Researcher: The target is restriction endonuclease subunit S from Pseudomonadota: MVYPKLRFPQFKDCEGWRVVRISDLLVEKKRPVKLENETEYCLVTVKRRHGGITLREVAKGKEIKVQSQFRVFTDDFLISKRQIVHCACGVLPEELDGSIVSNEYSVLNAKENVNITFFNYFCHQPIVEKSFLDCSSGIVIEKMLFKLDEWMKQEFYFPKNPKEQQAIADCLSSLDKLINEENEQIGRLKDHKKGLMQQLFPNI

The starting nanobody, numbered sequentially along its chain, is: QLQLVESGGGLVQAGGSMRLSCAASGSIRKYLMGWHRQAPGKQRELVAAINSAEAYYDDSVKGRFTISRDNTKNTVYLQMNSLKVEDTAVYYCARIVPSGPVKIYWGQGTQVTVSS

The two are predicted to dock like this:
């Protein structure tokens, strides 16, 4: 049992973090989809370095080369089996609910009393990131393949109280929101500067 | 129901630039938003999409088109540079809902014509 250096006051007298297996926290979900030739599907990609999940493609079933596809929903935790060594994992956001992924992804769901948003931040820890590499096999990093069954046996210190999980998730997500707002402002300023550059210099 | 109104289309010479705007009647903050186009006699195709994380581009427009959004104005933009005659189409703003099957809420469309 271990204690964090910083703890919210309402939890400072609670028990410390205990050792758990990943299999105590998550369960794999497989939801096969029978692709229909004329039906359109959204395919997603999980970005490296905890970069989130984005649309990759909208395609009709007949256009999808890999026919073995699985449905994913809001709050599923996705792991790119080939890119997880670069931390390509994340929580499916609401705007992508009902998308599909191939067998290139492991799809997991939180068990009872596990906050998936907290779990996502938990995966940012260096010790957890190392476990992605340790549970992958291959000669070179560009060709490594993640072994979910091995990773599900890995053990970490984890806070069992869902209220503490939520408090940590809320704190970190509030910071990410502020960071995203600053990045959007930077983007707008860059666009403004581009416009001024075009207007202040004559086209000769 | 979210209403989408495109503007900024028109006639432009090849090699030129044009910016399309899509005004939404409500918040777009948590939506997957996109631009599609339909050339004469062709199927409507996705050109670009943007969510809260990053943008997606079709290979035919990568490096030439930029999708962006301003959540405070509920507006999505498509900056189109280095335009080609093949870019001539009606351009539609869309909200893309990736439930199975995909459901798309369309704007009215704006014509873009690229002349040689």
């Amino acid at each position: 049992m271990v204690y964090p250096k910083l703890r919210f006051p309402q939890f400072k007298d609670c028990e410390g973090w205990r050792v758990v297996r990943i299999s105590d926290l998550l369960v794999e979900k497989k939801r096969p989809v029978k692709l229909e030739n004329e039906t359109e599907y959204c395919l997603v990609t999980v970005k490296r370095r905890h970069g989130g999940i984005t649309l990759r493609e909208v395609a009709k079933g007949k256009e999808i080369k890999v026919q073995s596809q699985f449905r994913v929903f809001t709050d599923d935790f996705l792991i790119s089996k080939r890119q997880i060594v670069h931390c390509a994992c994340g929580v499916l956001p609401e705007e992508l609910d009902g998308s599909i992924v191939s067998n290139e992804y492991s799809v997991l769901n939180a068990k009872e009393n596990v906050n998936i948003t907290f779990f996502n931040y938990f995966c940012h820890q260096p010790i957890v990131e190392k476990s992605f590499l340790d549970c992958s096999s291959g000669i070179v990093i560009e060709k490594m393949l993640f072994k979910l069954d091995e990773w599900m046996k890995q053990e970490f210190y984890f806070p069992k109280n869902p209220k503490e999980q939520q408090a940590i998730a809320d704190c970190l997500s509030s910071l990410d929101k502020l960071i995203n707002e600053e990045n959007e402002q930077i983007g707008r300023l860059k666009d403004h500067k581009k416009g001024l550059m075009q207007q202040l210099f004559p086209n000769i | 129901q979210l209403q989408l109104v495109e503007s900024g289309g028109g006639l432009v010479q090849a090699g030129g630039s044009m910016r399309l705007s899509c005004a939404a009647s409500g918040s777009i903050r948590k939506y997957l938003m996109g631009w599609h186009r339909q050339a004469p006699g062709k199927q409507r195709e996705l050109v670009a999409a943007i969510n809260s994380a990053e943008a997606y581009y079709d290979d035919s427009v990568k490096g030439r088109f930029t999708i962006s959004r301003d959540n405070t104005k509920n507006t999505v933009y498509l900056q189109m540079n280095s335009l080609k005659v093949e870019d001539t189409a009606v351009y539609y703003c869309a909200r893309i809902v990736p439930s199975g099957p995909v459901k798309i809420y369309w704007g009215q469309g704006t014509q873009v014509t690229v002349s040689s």

Modeller: All structures and changes in binding here are computed predictions, unconfirmed by measurement.

Researcher: What does the first trial, L32V in the binder's CDR1, do?

Modeller: It scores about level with the start, which remains the working design. Leucine rests against target L55 and L96. The shorter valine keeps both and adds target E95, so either hydrophobic side chain seems to fit.

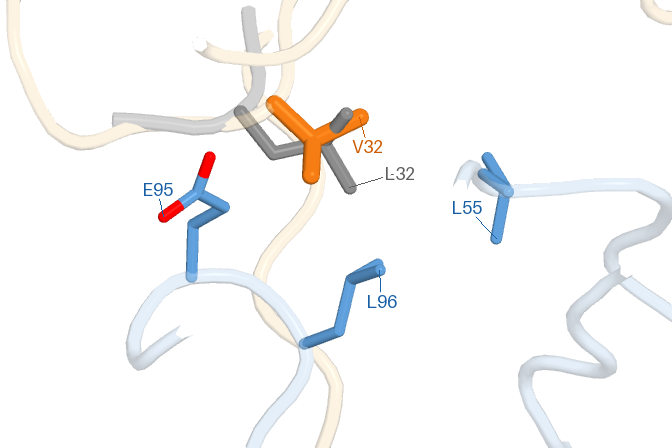
L32V beside target L55, E95 and L96, with the old side chain gray, the new one orange and target residues blue. Each close-up shows one of several predicted models, with close polar atoms joined by dashes; the description keeps to bonds found in a majority of the models.

Researcher: And P98F, in CDR3?

Modeller: The predicted effect is strongly negative. Proline sits against target C42, E95, L96 and S99, whereas the phenylalanine variant cannot be placed reliably. The aromatic ring may be too bulky, or the loop may need proline's rigidity.

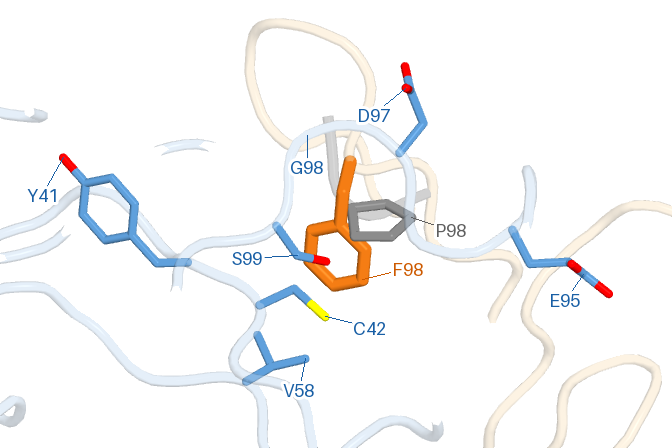
P98F among target residues including Y41, C42, E95 and S99.

Researcher: What about P98I?

Modeller: It too scores far below the working design, and its binding geometry is uncertain. Hydrophobicity alone apparently cannot replace proline's compact ring.

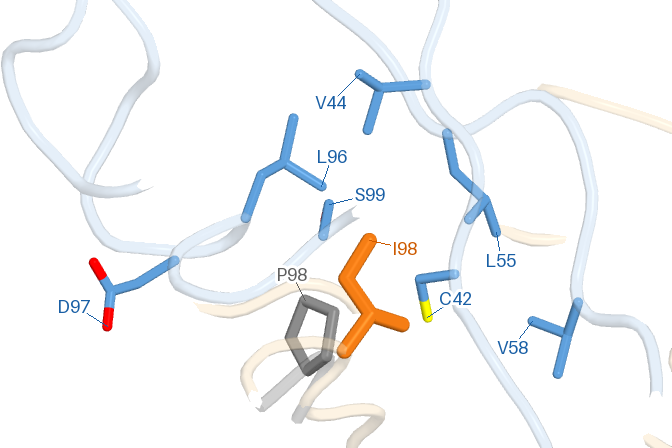
P98I laid onto the earlier design's pose, near target C42, L55, L96 and S99.

Researcher: How does S52E in CDR2 fare?

Modeller: It is predicted to diminish binding sharply. Serine hydrogen-bonds to target E95 through both backbone and side chain. The variant has no dependable pose, but repulsion between two neighbouring glutamates is a plausible cause.

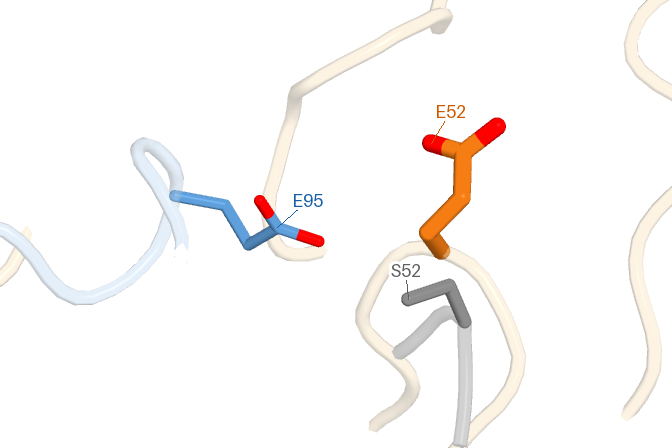
S52E next to target E95.

Researcher: What happens with V102A in CDR3?

Modeller: Predicted binding hardly changes, and valine stays. Alanine loses contact with target C42 but still meets E40 and Y41, keeping the backbone hydrogen bond to E40. That bond needs no particular side chain, which may explain the tolerance.

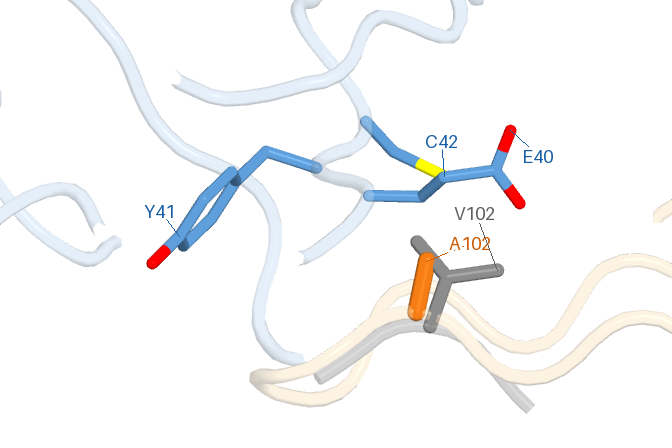
V102A with target E40, Y41 and C42.

Researcher: And S52T/G100A together?

Modeller: The pair is predicted to bind worse. It alters the serine bonded to target E95 and a CDR3 glycine that grazes target R71 and G98. Each swap adds a methyl group, but without a trustworthy pose or separate variants, neither can be blamed.

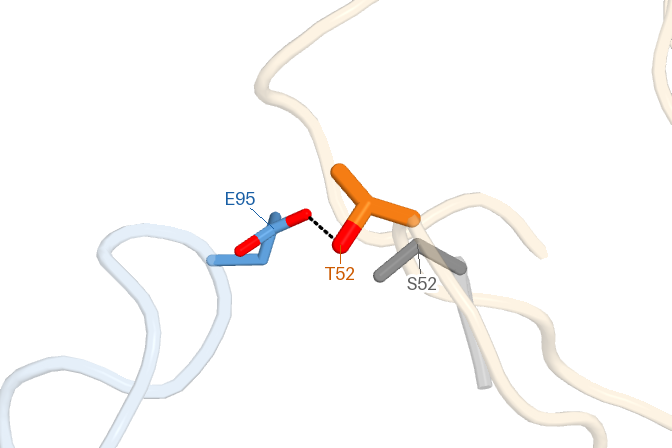
S52T beside target E95.

Researcher: What of P98A/I104L, both in CDR3?

Modeller: It scores below the working design. The well-packed proline goes, along with an isoleucine that only brushes target E40, and the new contacts are uncertain. Losing proline would fit the earlier results, though this trial does not isolate it.

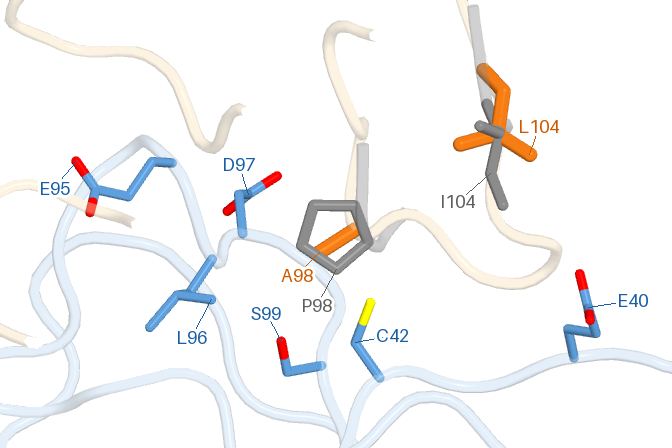
P98A/I104L near target E40, C42, E95 and L96.

Researcher: How about K30N in CDR1?

Modeller: The predicted effect is neutral, so it is not carried forward. Lysine only skims target E94 and E95, and asparagine skims E95, suggesting there is little direct interaction to lose.

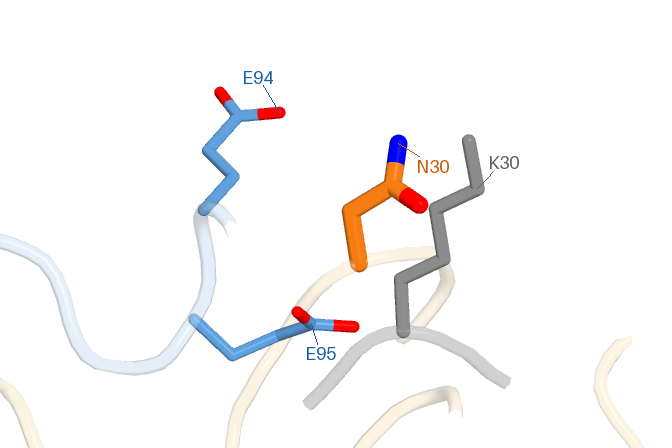
K30N with target E94 and E95.

Researcher: And S99G in the binder's CDR3?

Modeller: It scores about the same, and serine stays. The backbone hydrogen bond to target D97 gives way to glancing contacts. Meanwhile, salt bridges form from binder R29 to target E181 and from binder D70 to target R188, perhaps compensating.

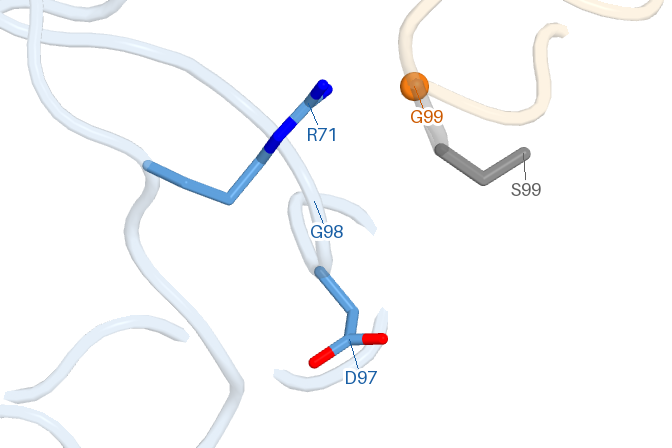
S99G near target R71, D97 and G98.

Researcher: What does S99I do there?

Modeller: Its predicted effect is negative. No reliable pose shows whether the bond to target D97 survives. Since glycine is tolerated, this part of the loop may lack room for a large, branched side chain.

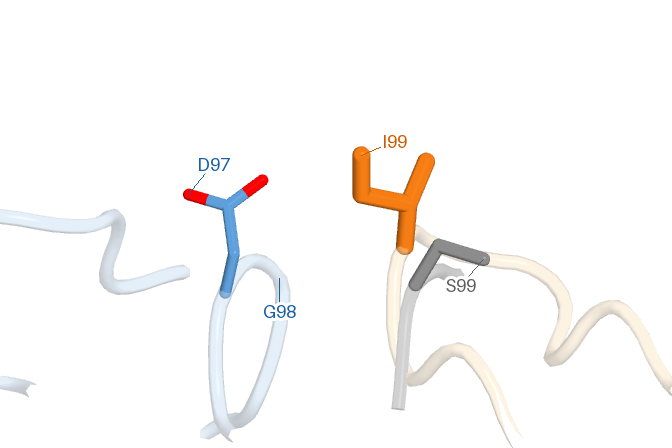
S99I beside target D97 and G98.

Researcher: What about A55P in CDR2?

Modeller: It is predicted to boost binding and becomes the working design. Alanine makes no consistent contact, and proline only grazes target T54. However, binder N51 gains hydrogen bonds to target T54 and E95, and framework R69 gains a salt bridge to target E184. Proline restricts the backbone, so it may help by shaping the loop.

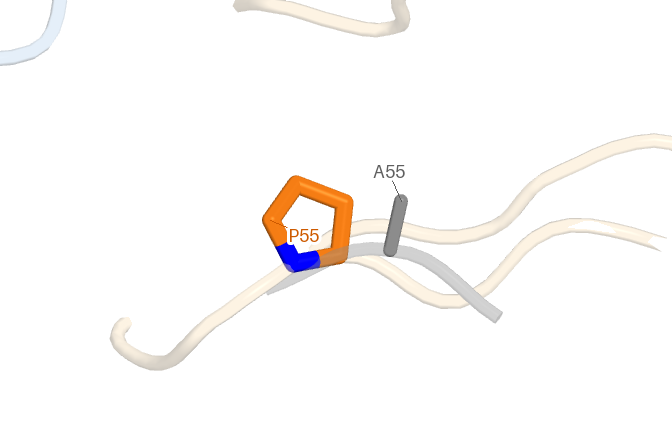
A55P, with no target residue close enough to be drawn.

Researcher: On that background, how does K30R/N51G fare?

Modeller: It is superior by the score, and both swaps are kept. Where lysine made only light contact, arginine lies against target E94 and forms a salt bridge. Glycine gives up asparagine's hydrogen bonds to target I53, T54 and E95, and other contacts go too, including binder R69's salt bridge. The contacts alone do not explain the net gain or show which swap provides it.

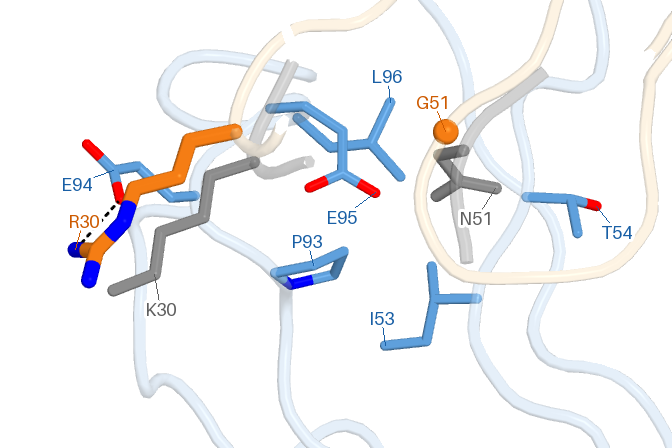
K30R/N51G with target I53, T54, E94 and E95.

Researcher: And E54G in CDR2?

Modeller: This variant is predicted to bind better and becomes the working design. Glutamate's salt bridge to target K47 disappears, but neighbouring binder A53 gains a backbone hydrogen bond to that lysine and settles against target I53. Glycine's small size and backbone freedom may let the loop lie closer.

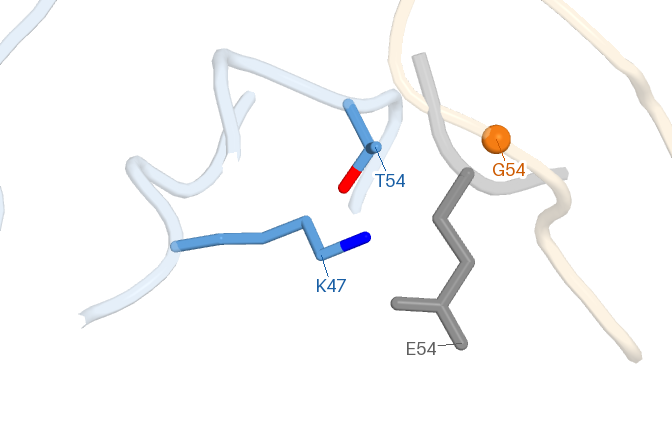
E54G near target K47 and T54.

Researcher: What does R30G do?

Modeller: It scores below the working design. The salt bridge to target E94 is lost, leaving only faint contact with target E95. Since asparagine was tolerated here earlier, a looser CDR1 may matter as well as the lost charge.

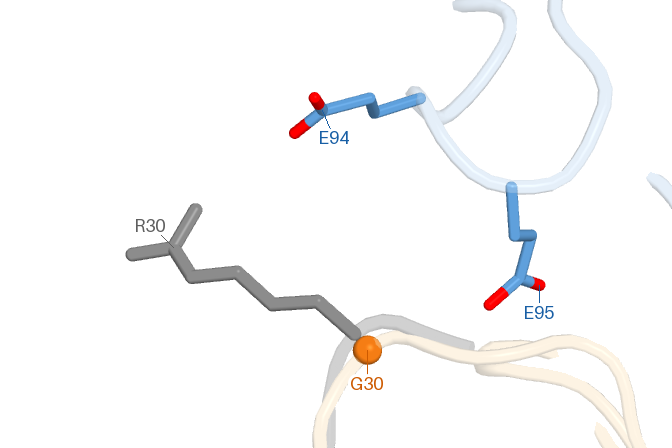
R30G beside target E94 and E95.

Researcher: How about S52Y?

Modeller: It is predicted to bind far worse. The backbone bond to target E95 survives, but the side-chain bond is lost, and new framework hydrogen bonds to target D191, K194 and Q198 do not make up for it. Tyrosine's hydroxyl probably sits too far out to replace serine's.

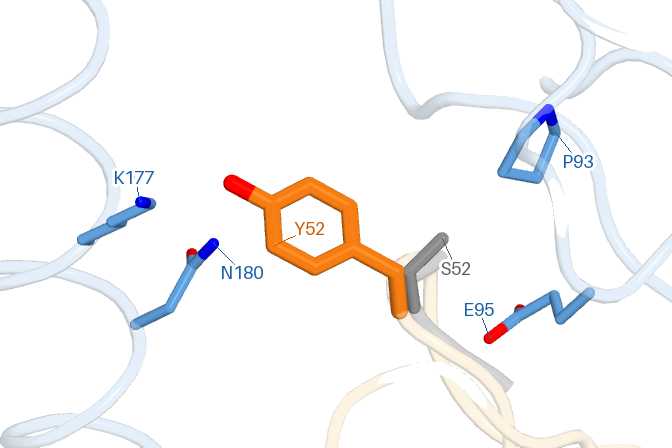
S52Y with target P93, E95, K177 and N180.

Researcher: And A53N/G54L?

Modeller: The predicted effect is negative. Binder residue 53 loses its backbone bond to target K47 and its packing against target G52 and I53, while leucine, like glycine, only brushes target T54. Added bulk at either position could displace the loop.

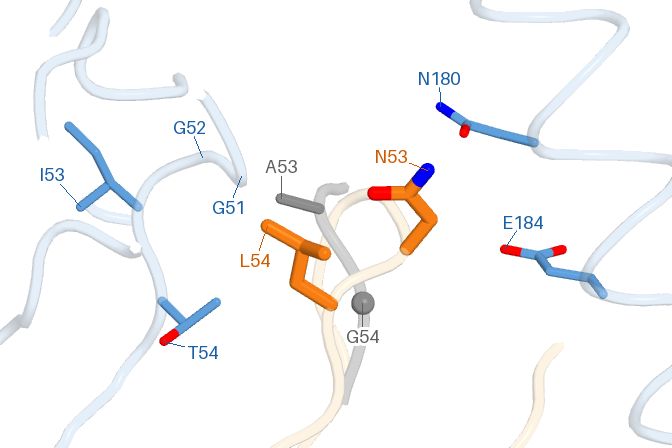
A53N/G54L, with the old binder laid onto the new pose, near target G52, I53 and T54.

Researcher: What happens with R30K?

Modeller: It scores about level, so arginine stays. Lysine loses the salt bridge to target E94, while framework contacts return, including binder R69 with target E184. The E94 bridge therefore looks dispensable. That hints that N51G contributed to the earlier paired gain, although the background has since changed.

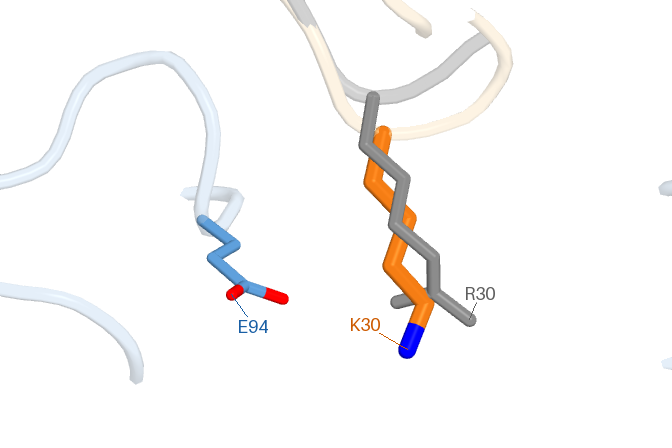
R30K next to target E94.

Researcher: What about A53R?

Modeller: It is inferior by the score. Arginine still touches target G52 but loses the packing against target I53 and the backbone bond to K47. This single swap suggests that a small side chain lets the backbone approach the target.

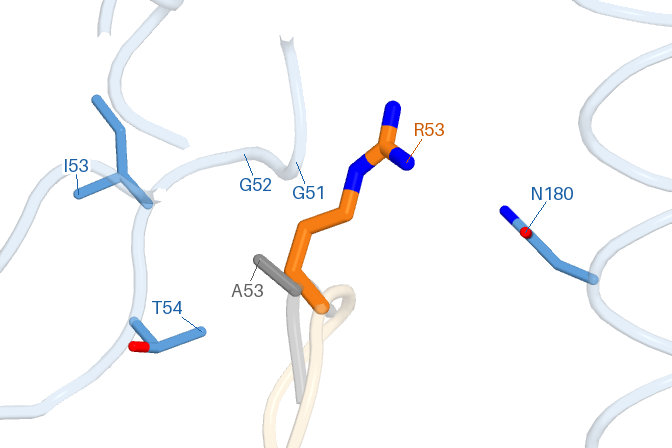
A53R among target G51, G52, I53, T54 and N180.

Researcher: Which design comes out best overall?

Modeller: The one carrying K30R/N51G/E54G/A55P, which scores far above the start and has a confidently predicted interface: QLQLVESGGGLVQAGGSMRLSCAASGSIRRYLMGWHRQAPGKQRELVAAIGSAGPYYDDSVKGRFTISRDNTKNTVYLQMNSLKVEDTAVYYCARIVPSGPVKIYWGQGTQVTVSS

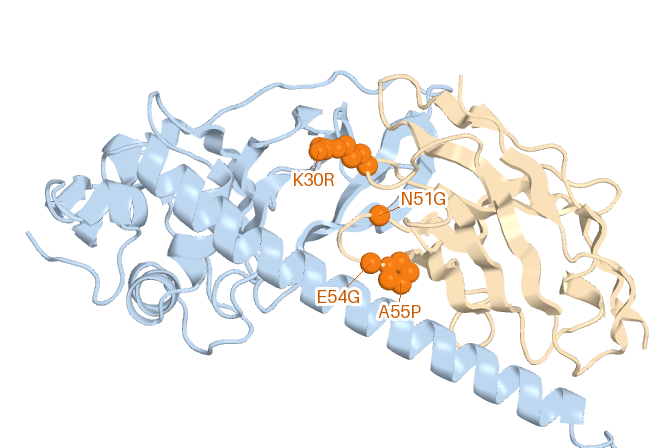
The final complex, with the target pale blue, the binder pale orange and side chains that differ from the start as orange spheres.

Researcher: So what does this target want from a binder?

Modeller: The predictions most clearly favor serine at binder position 52, hydrogen-bonded to target E95, and proline at 98, against target C42, E95 and L96. They also favor a compact CDR2, with alanine at 53 to approach target K47, G52 and I53, glycine at 54, proline at 55 and possibly glycine at 51.

Around that core, binder V102 makes a backbone bond to target E40 and tolerates alanine, while binder position 32 accepts leucine or valine, and position 30 arginine or lysine. Binder Y56 lies against target L55 and R56. Binder R29, D70 and S17 reach the target's helical residues E181, R188 and Q198, respectively, though neither they nor Y56 are tested by a swap.

The predictions argue against replacing binder P98, putting an acidic or bulky residue at 52, enlarging 53 or 99, or placing glycine at 30. Overall, they appear to favor close-fitting loops over the preservation of any one salt bridge.